The target is a bacterial VapC ribonuclease. Its binding site spans several helices and the loops beside them, with a hydrophobic patch bordered by charged side chains.

Target sequence: MTLTLVCVDANLIVRLFSRITTELQVRELWNHWLESEYTIVAPTLIYYELSNALHRAAVAGQILPEEADRALAEAINLNIRLYGDAELHRQALTIARSLRLSATYDAHYLALAQRLQCEFWTSDRRLVNSVQAMFPWVKLVS

Starting 65-residue minibinder: SLAALQQELAEAEAEDERIFQRLKRERGIEDDEEAFVQALKDPEFRAAYHFARELLFAVISQMSQ

Structure prediction before any mutation:
Amino acid sequence: MTLTLVCVDANLIVRLFSRITTELQVRELWNHWLESEYTIVAPTLIYYELSNALHRAAVAGQILPEEADRALAEAINLNIRLYGDAELHRQALTIARSLRLSATYDAHYLALAQRLQCEFWTSDRRLVNSVQAMFPWVKLVS
Amino acid sequence: SLAALQQELAEAEAEDERIFQRLKRERGIEDDEEAFVQALKDPEFRAAYHFARELLFAVISQMSQ
């Protein structure tokens, strides 16, 4: 069986647990990946971003503070395969420059998905609109 | 089964959302964050919300197995 991969960002994981984003769309997508034996991949950066995003969601009243704690614990149990090698950082810097991004955070996800030849799913509509012509494997989660 | 649990979750979330929208409408609060904080003071909503959240965490935990 061919290894099937999908790259995700931290905000998509937050949406699994957020009251405001408890719509079936995100959970159905995630369940589809796991039932289809996808391996979920991300840069090591994702856990720094995830803990921050959960904190901000709790501050914004989108989840309770104790739910942020539970969500982080459950996210760790999702067994996301992490990538953080030096070459990924070099590739991300090159992509950020090429696409004129203001920071390299998104570029790490793009670089990883490009390396692994898999889709990258994000809620960032501006990012998708700006890169989809060159990177059609970048997908929007509405 | 996961499918049965997902259906229970959908029903529970529909119930807490129905109560939330009723309370929000009755109180005239437009801001969802403020409305949520106030809704948690209502015993009916609080119980429905926590029940749905327990189901959510159970579903996600089962998806991870």

The binder's third helix supplies most of the starting interface. Its Leu56, Phe57 and Ile60 gather around target Phe17, while its Arg53 and Glu54 form salt bridges with target Glu67 and Arg70, respectively.

All structures and binding outcomes here are computational estimates, and none has been measured. Each variant is made from and compared with the parent, the best design up to that point. Substitutions are always in the binder.

## Variant 1

What does Leu2Asn + Ile60Lys do to the starting design?

Prediction: The pair is expected to impair binding severely, and no reliable bound structure emerges. In the parent, Leu2 only grazes target Asn31, whereas Ile60 rests against target Leu16 and Phe17. A charge on that hydrophobic patch is the likelier problem, though neither substitution is tested alone.

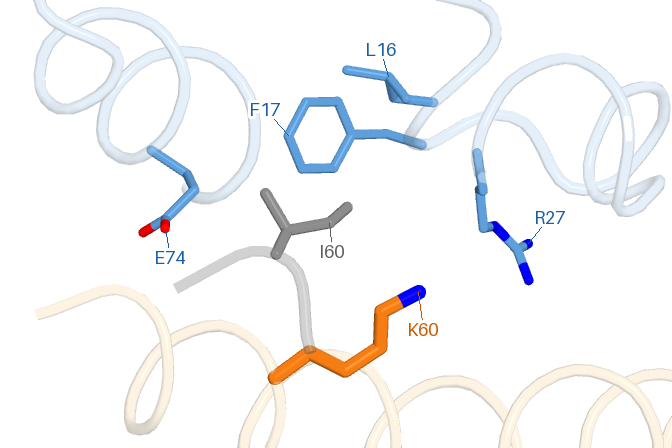
Ile60Lys overlaid on the parent's pose, with the old side chain gray, the new one orange, and target Leu16, Phe17, Arg27 and Glu74 blue. Only one of the repeated predictions is pictured each time, with dashes for its possible hydrogen bonds; some don't hold up in repeat predictions, and the text doesn't count them.

## Variant 2

How does the binder fare with Gln6Lys + His50Lys?

Prediction: It is a far better predicted binder and becomes the parent. Position 6 brushes target Asn31 before and after. On helix 3, His50 hardly reaches target Leu64, but Lys50 lies against it and forms a salt bridge with target Glu66. Helix 1 also gains contacts, including a salt bridge from Asp16 to target Arg19. Lysine's long, positively tipped chain seems well suited to position 50, although the gain belongs to the pair.

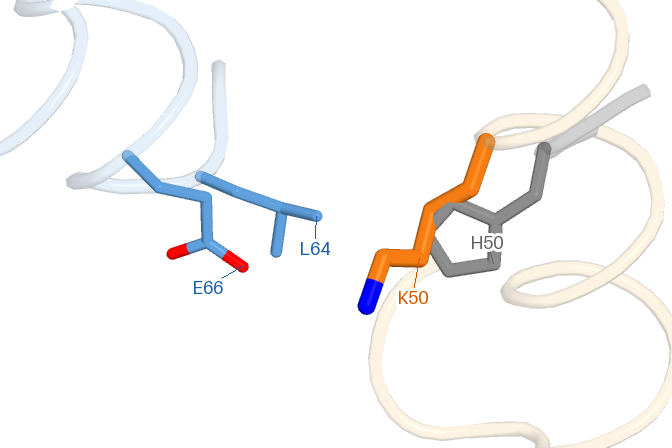
His50Lys with target Leu64 and Glu66.

## Variant 3

What follows from Asp16Gln in helix 1?

Prediction: Modelled binding is about the same, and the parent stays. Asp16's salt bridge with target Arg19 gives way to faint contacts with target Arg19 and Thr21, while binder Arg53 gains a hydrogen bond to the backbone of target Ser18. The bridge appears dispensable, perhaps because other contacts rearrange.

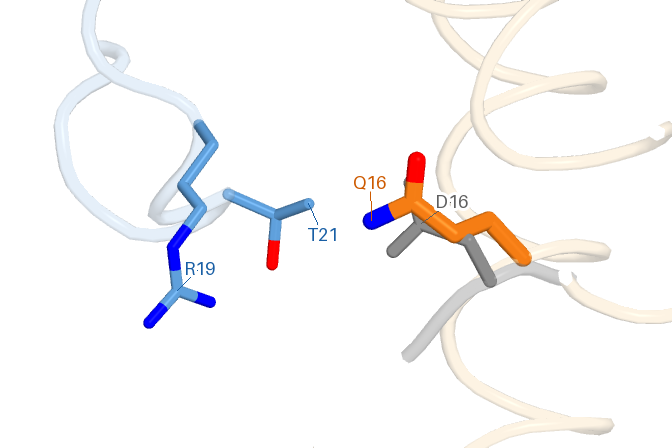
Asp16Gln with target Arg19 and Thr21.

## Variant 4

What is the effect of Tyr49Arg in helix 3?

Prediction: The substitution is predicted to improve binding and is carried forward. Tyr49's hydrogen bond to target Glu67 becomes a salt bridge, though Arg49 also sits near the like charge of target Arg19. Binder Arg46 gains a bridge to target Glu66, and binder Arg53 trades its bridge with target Glu67 for a backbone hydrogen bond. The benefit may come from this reorganized network as a whole.

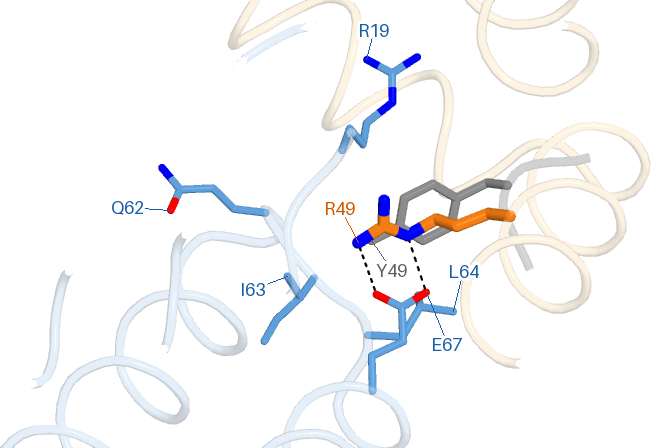
Tyr49Arg with target Arg19, Leu64 and Glu67.

## Variant 5

How does the complex respond to Val37Gln + Ile60Ser?

Prediction: The pair is predicted to destabilize it greatly, leaving no dependable pose. The parent's Val37, on helix 2, leans on target Gly61 and Gln62, and its Ile60 covers target Leu16 and Phe17. Polar replacements probably weaken this packing, but their separate effects are unknown.

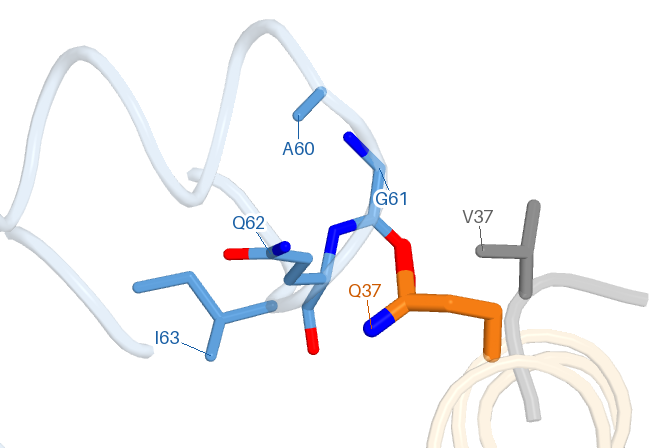
Val37Gln with target Ala60, Gly61, Gln62 and Ile63.

## Variant 6

What happens with Leu40Asp + Leu56Tyr?

Prediction: This is a much poorer predicted binder, with no clear placement on the target. Leu40 ordinarily nestles against target Gln62, Ile63 and Leu64, and Leu56 against target Phe17 and Arg27. Aspartate may bury a charge against the loop, while tyrosine may crowd the hydrophobic patch. Either could be responsible.

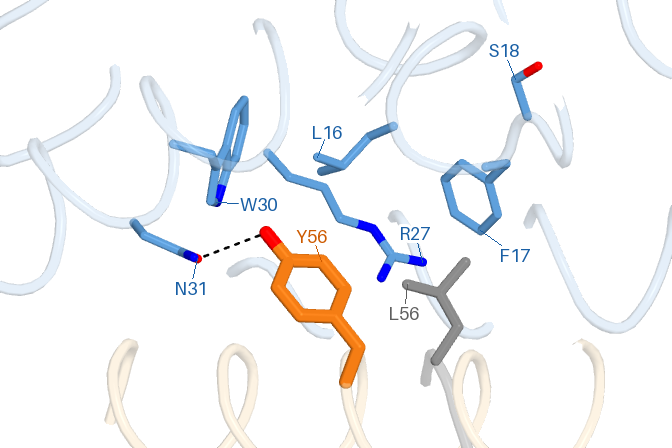
Leu56Tyr with target Phe17, Arg27 and Trp30.

## Variant 7

What does Ala58Asp do in helix 3?

Prediction: It is expected to impair binding. Neither side chain keeps a consistent contact with the target, so direct contacts do not explain the result. Elsewhere, binder Glu13 loses its packing against target Ile20, and binder Arg53 its hydrogen bond to the backbone of target Glu67.

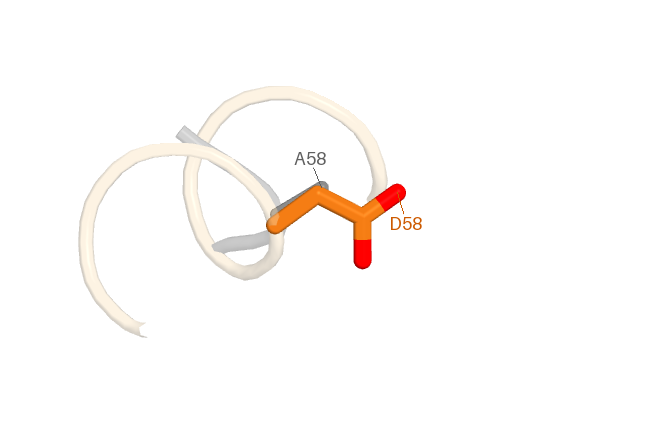
Ala58Asp, with no target residue near enough to draw.

## Variant 8

How does Glu33Leu in helix 2 affect the complex?

Prediction: It is predicted to destabilize the complex strongly. Glu33 hydrogen-bonds to target Gln62, whereas leucine can only rest against it. Binder Phe36 also shifts its contact from target Arg19 to target Gln62, and binder Glu17 leaves target Thr21. With this parent's surrounding residues, the new packing apparently fails to repay those losses.

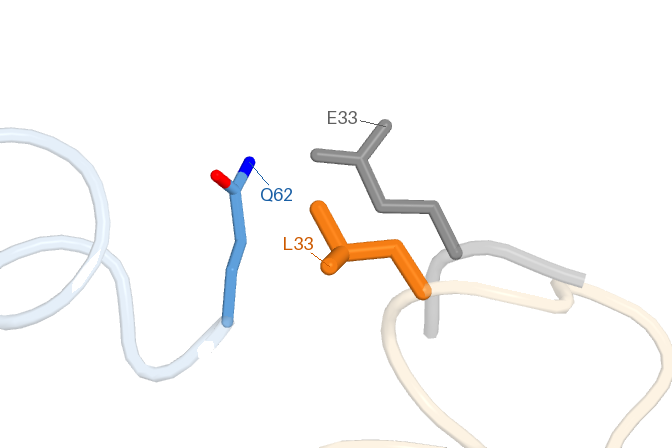
Glu33Leu with target Gln62.

## Variant 9

What comes of Glu13Tyr + Asp16Gly + Arg53Lys?

Prediction: Together they are predicted to impair binding sharply, and the bound pose becomes uncertain. They remove the acids that pair with target Arg27 and Arg19, along with an arginine that hydrogen-bonds to the backbone of target Phe17 and Glu67. Lysine offers fewer hydrogen-bond donors, and glycine can loosen a helix, but no single cause can be assigned.

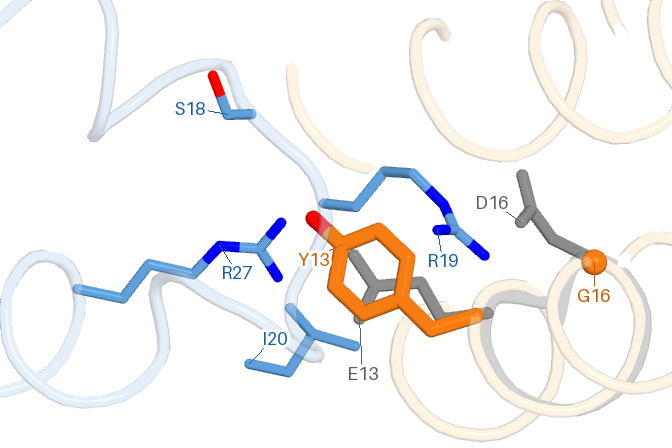
Glu13Tyr and Asp16Gly overlaid on the parent's pose, with target Arg19, Ile20 and Arg27.

## Variant 10

How does Lys6Tyr + Arg46Lys compare with the parent?

Prediction: The variant is a far poorer predicted binder and has no trustworthy pose. Lys6 only skims target Asn31, while Arg46 lies on target Leu64 and pairs with target Glu66. Lysine keeps the charge at position 46, so its shorter reach or the new ring at position 6 may matter. The contacts do not settle which.

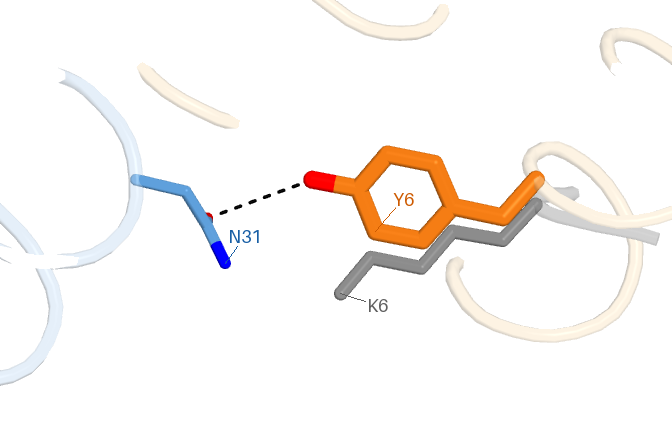
Lys6Tyr with target Asn31.

## Variant 11

What does Arg49His change?

Prediction: Histidine is predicted to impair binding. It touches target Arg19 and Glu67, but offers the latter a hydrogen bond in place of a salt bridge. Binder Leu40 also loses contact with target Gln62 and Ile63. The shorter, mostly neutral side chain may support this part of the interface less well.

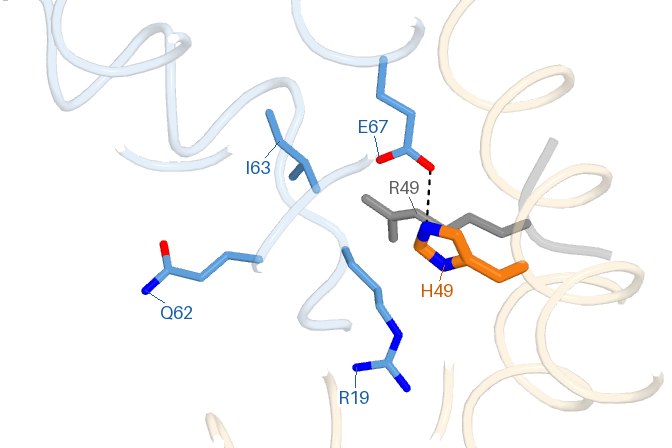
Arg49His with target Arg19, Gln62, Ile63 and Glu67.

## Variant 12

What results from Glu33Leu + Arg49Tyr?

Prediction: Computed binding is essentially unchanged, so the parent is retained. Leu33 replaces a hydrogen bond to target Gln62 with packing. Tyr49 replaces the salt bridge to target Glu67 with a hydrogen bond and lies against target Arg19 and Leu64. Since Glu33Leu alone carries a large penalty, tyrosine appears to offset it: the preferred residue at position 49 depends on the rest of the binder.

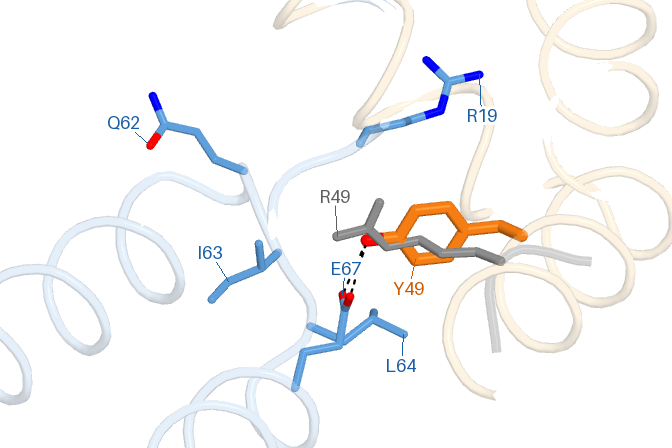
Arg49Tyr with target Arg19, Leu64 and Glu67.

## Variant 13

How does the complex fare with Glu13Trp + Arg49His?

Prediction: The pair is expected to destabilize it severely, and no convincing pose is found. In the parent, Glu13 touches target Ile20 and pairs with target Arg27, while Arg49 pairs with target Glu67. Arg49His alone costs less, suggesting that tryptophan adds harm through its bulk or the loss of a second salt bridge.

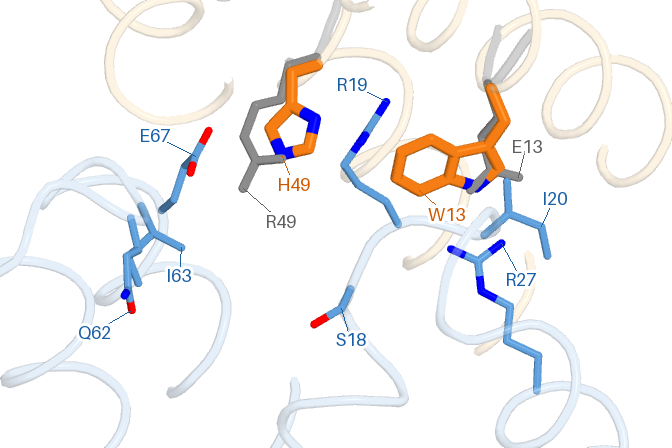
Glu13Trp and Arg49His overlaid on the parent's pose, with target Arg19, Ile20, Arg27 and Glu67.

## Variant 14

What is the effect of Glu54Leu in helix 3?

Prediction: This single substitution is predicted to impair binding greatly, leaving the binder without a reliable placement. Glu54 forms a salt bridge with target Arg70, which leucine cannot do. That charge pair probably helps hold the helix in position.

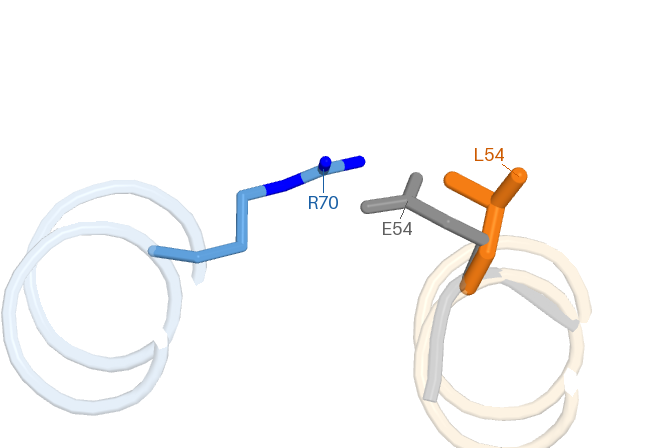
Glu54Leu with target Arg70.

## Variant 15

What happens with Phe51Lys + Ser64Asn?

Prediction: The result is a much poorer predicted binder. Position 51 has no lasting target contact in either form. Ser64 grazes target Leu34, and Asn64 adds only glancing contacts with target Trp30, Leu78 and Asn79. Binder Arg53 loses its hydrogen bond to the backbone of target Glu67, but these changes hardly explain so large a drop.

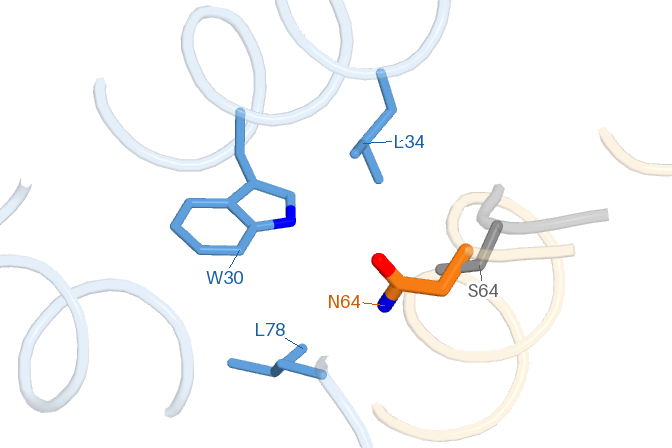
Ser64Asn with target Trp30, Leu34 and Leu78.

## Variant 16

What follows from Asp16Asn + Glu33Ser?

Prediction: The pair is predicted to destabilize the complex. The salt bridge to target Arg19 and the hydrogen bond to target Gln62 both disappear, and neither new residue holds a steady contact. Because position 16 tolerates neutral glutamine in an earlier parent, suspicion leans toward Ser33, though it is not tested alone.

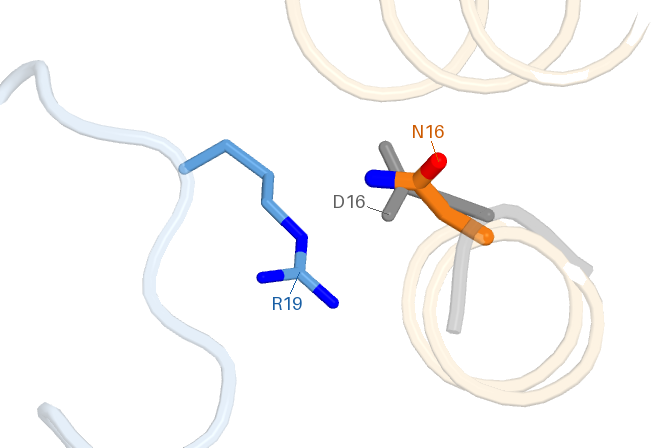
Asp16Asn with target Arg19.

## Variant 17

What does the swap Leu56Phe + Phe57Leu do?

Prediction: It is expected to impair binding drastically, with no well-defined complex. The parent's Leu56 fits against target Phe17 and Arg27, and its Phe57 spreads across target Phe17, Arg70 and Glu74. The swap preserves overall hydrophobicity, so side-chain shape probably matters at one or both positions.

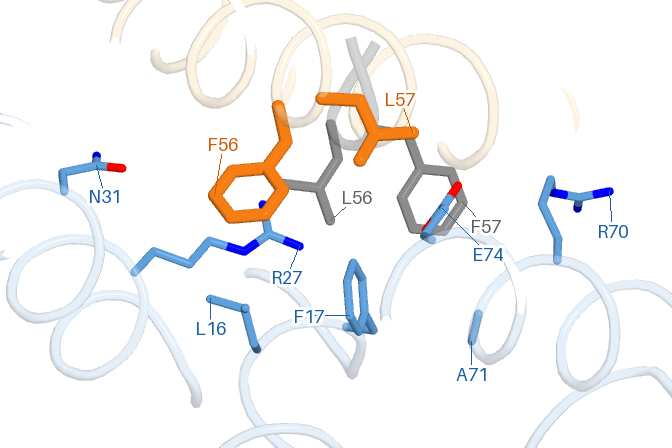
Leu56Phe and Phe57Leu with target Phe17, Arg27, Arg70 and Glu74.

## Variant 18

How does Glu33Leu + Phe36Ile + Arg49Tyr compare with the parent?

Prediction: The combination is predicted to improve binding and becomes the parent. Phe36 contacts target Arg19, whereas Ile36 reaches both that residue and target Gln62, which Leu33 now only brushes. Tyr49 lies against target Arg19 and Leu64 and hydrogen-bonds to target Glu67. Binder Lys50 takes over from Arg46 in pairing with target Glu66. Variant 12 differs only in keeping Phe36, so isoleucine accounts for the gain in this setting, perhaps by fitting better between the two target loops.

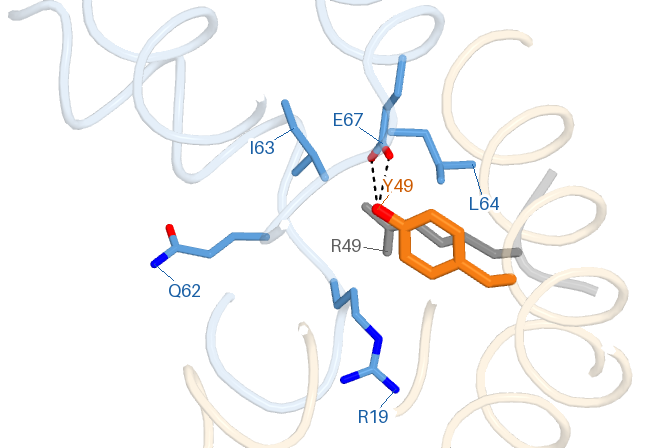
Arg49Tyr with target Arg19, Gln62, Leu64 and Glu67.

## What the target wants

Variant 18 is the best design overall and a far better predicted binder than the start. It carries Gln6Lys + Glu33Leu + Phe36Ile + His50Lys, with position 49 back at its original tyrosine.

Final sequence: SLAALKQELAEAEAEDERIFQRLKRERGIEDDLEAIVQALKDPEFRAAYKFARELLFAVISQMSQ

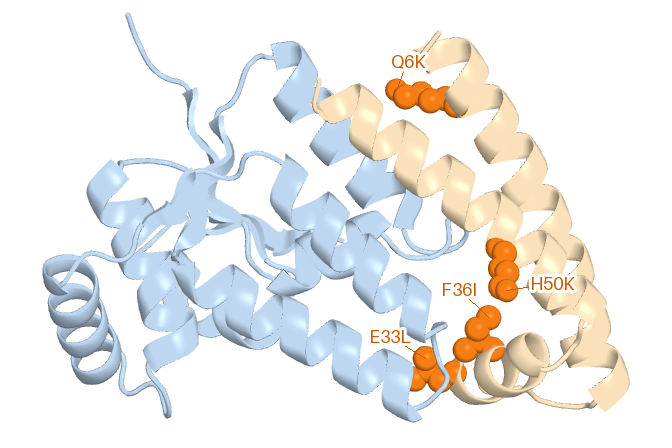
The final complex, with the target pale blue, the binder pale orange and the side chains that differ from the start as orange spheres.

The predictions favor a hydrophobic core on helix 3, with Leu56, Phe57 and Ile60 fitted around target Phe17. Around it they favor complementary charges: Glu13 for target Arg27, Glu54 for target Arg70, Lys50 for target Glu66 and Arg53 for target Glu67. Of these, only Glu54 is tested by a single substitution.

On helix 2, the favored side chains are aliphatic, with Ile36, Val37 and Leu40 along the target loop from Gly61 to Leu64. Binder positions 33 and 49 are best chosen together, since Glu33 fares better with Arg49, and Leu33 with Tyr49. Position 16 can exchange its acid for glutamine at little predicted cost.

The predictions disfavor removing the acid at position 54, placing histidine at 49 or aspartate at 58, and combining Leu33 with Arg49. On the less direct evidence of combined substitutions, they also argue against tryptophan at 13, polar residues at 37, 40 and 60, and exchanging the side chains at 56 and 57.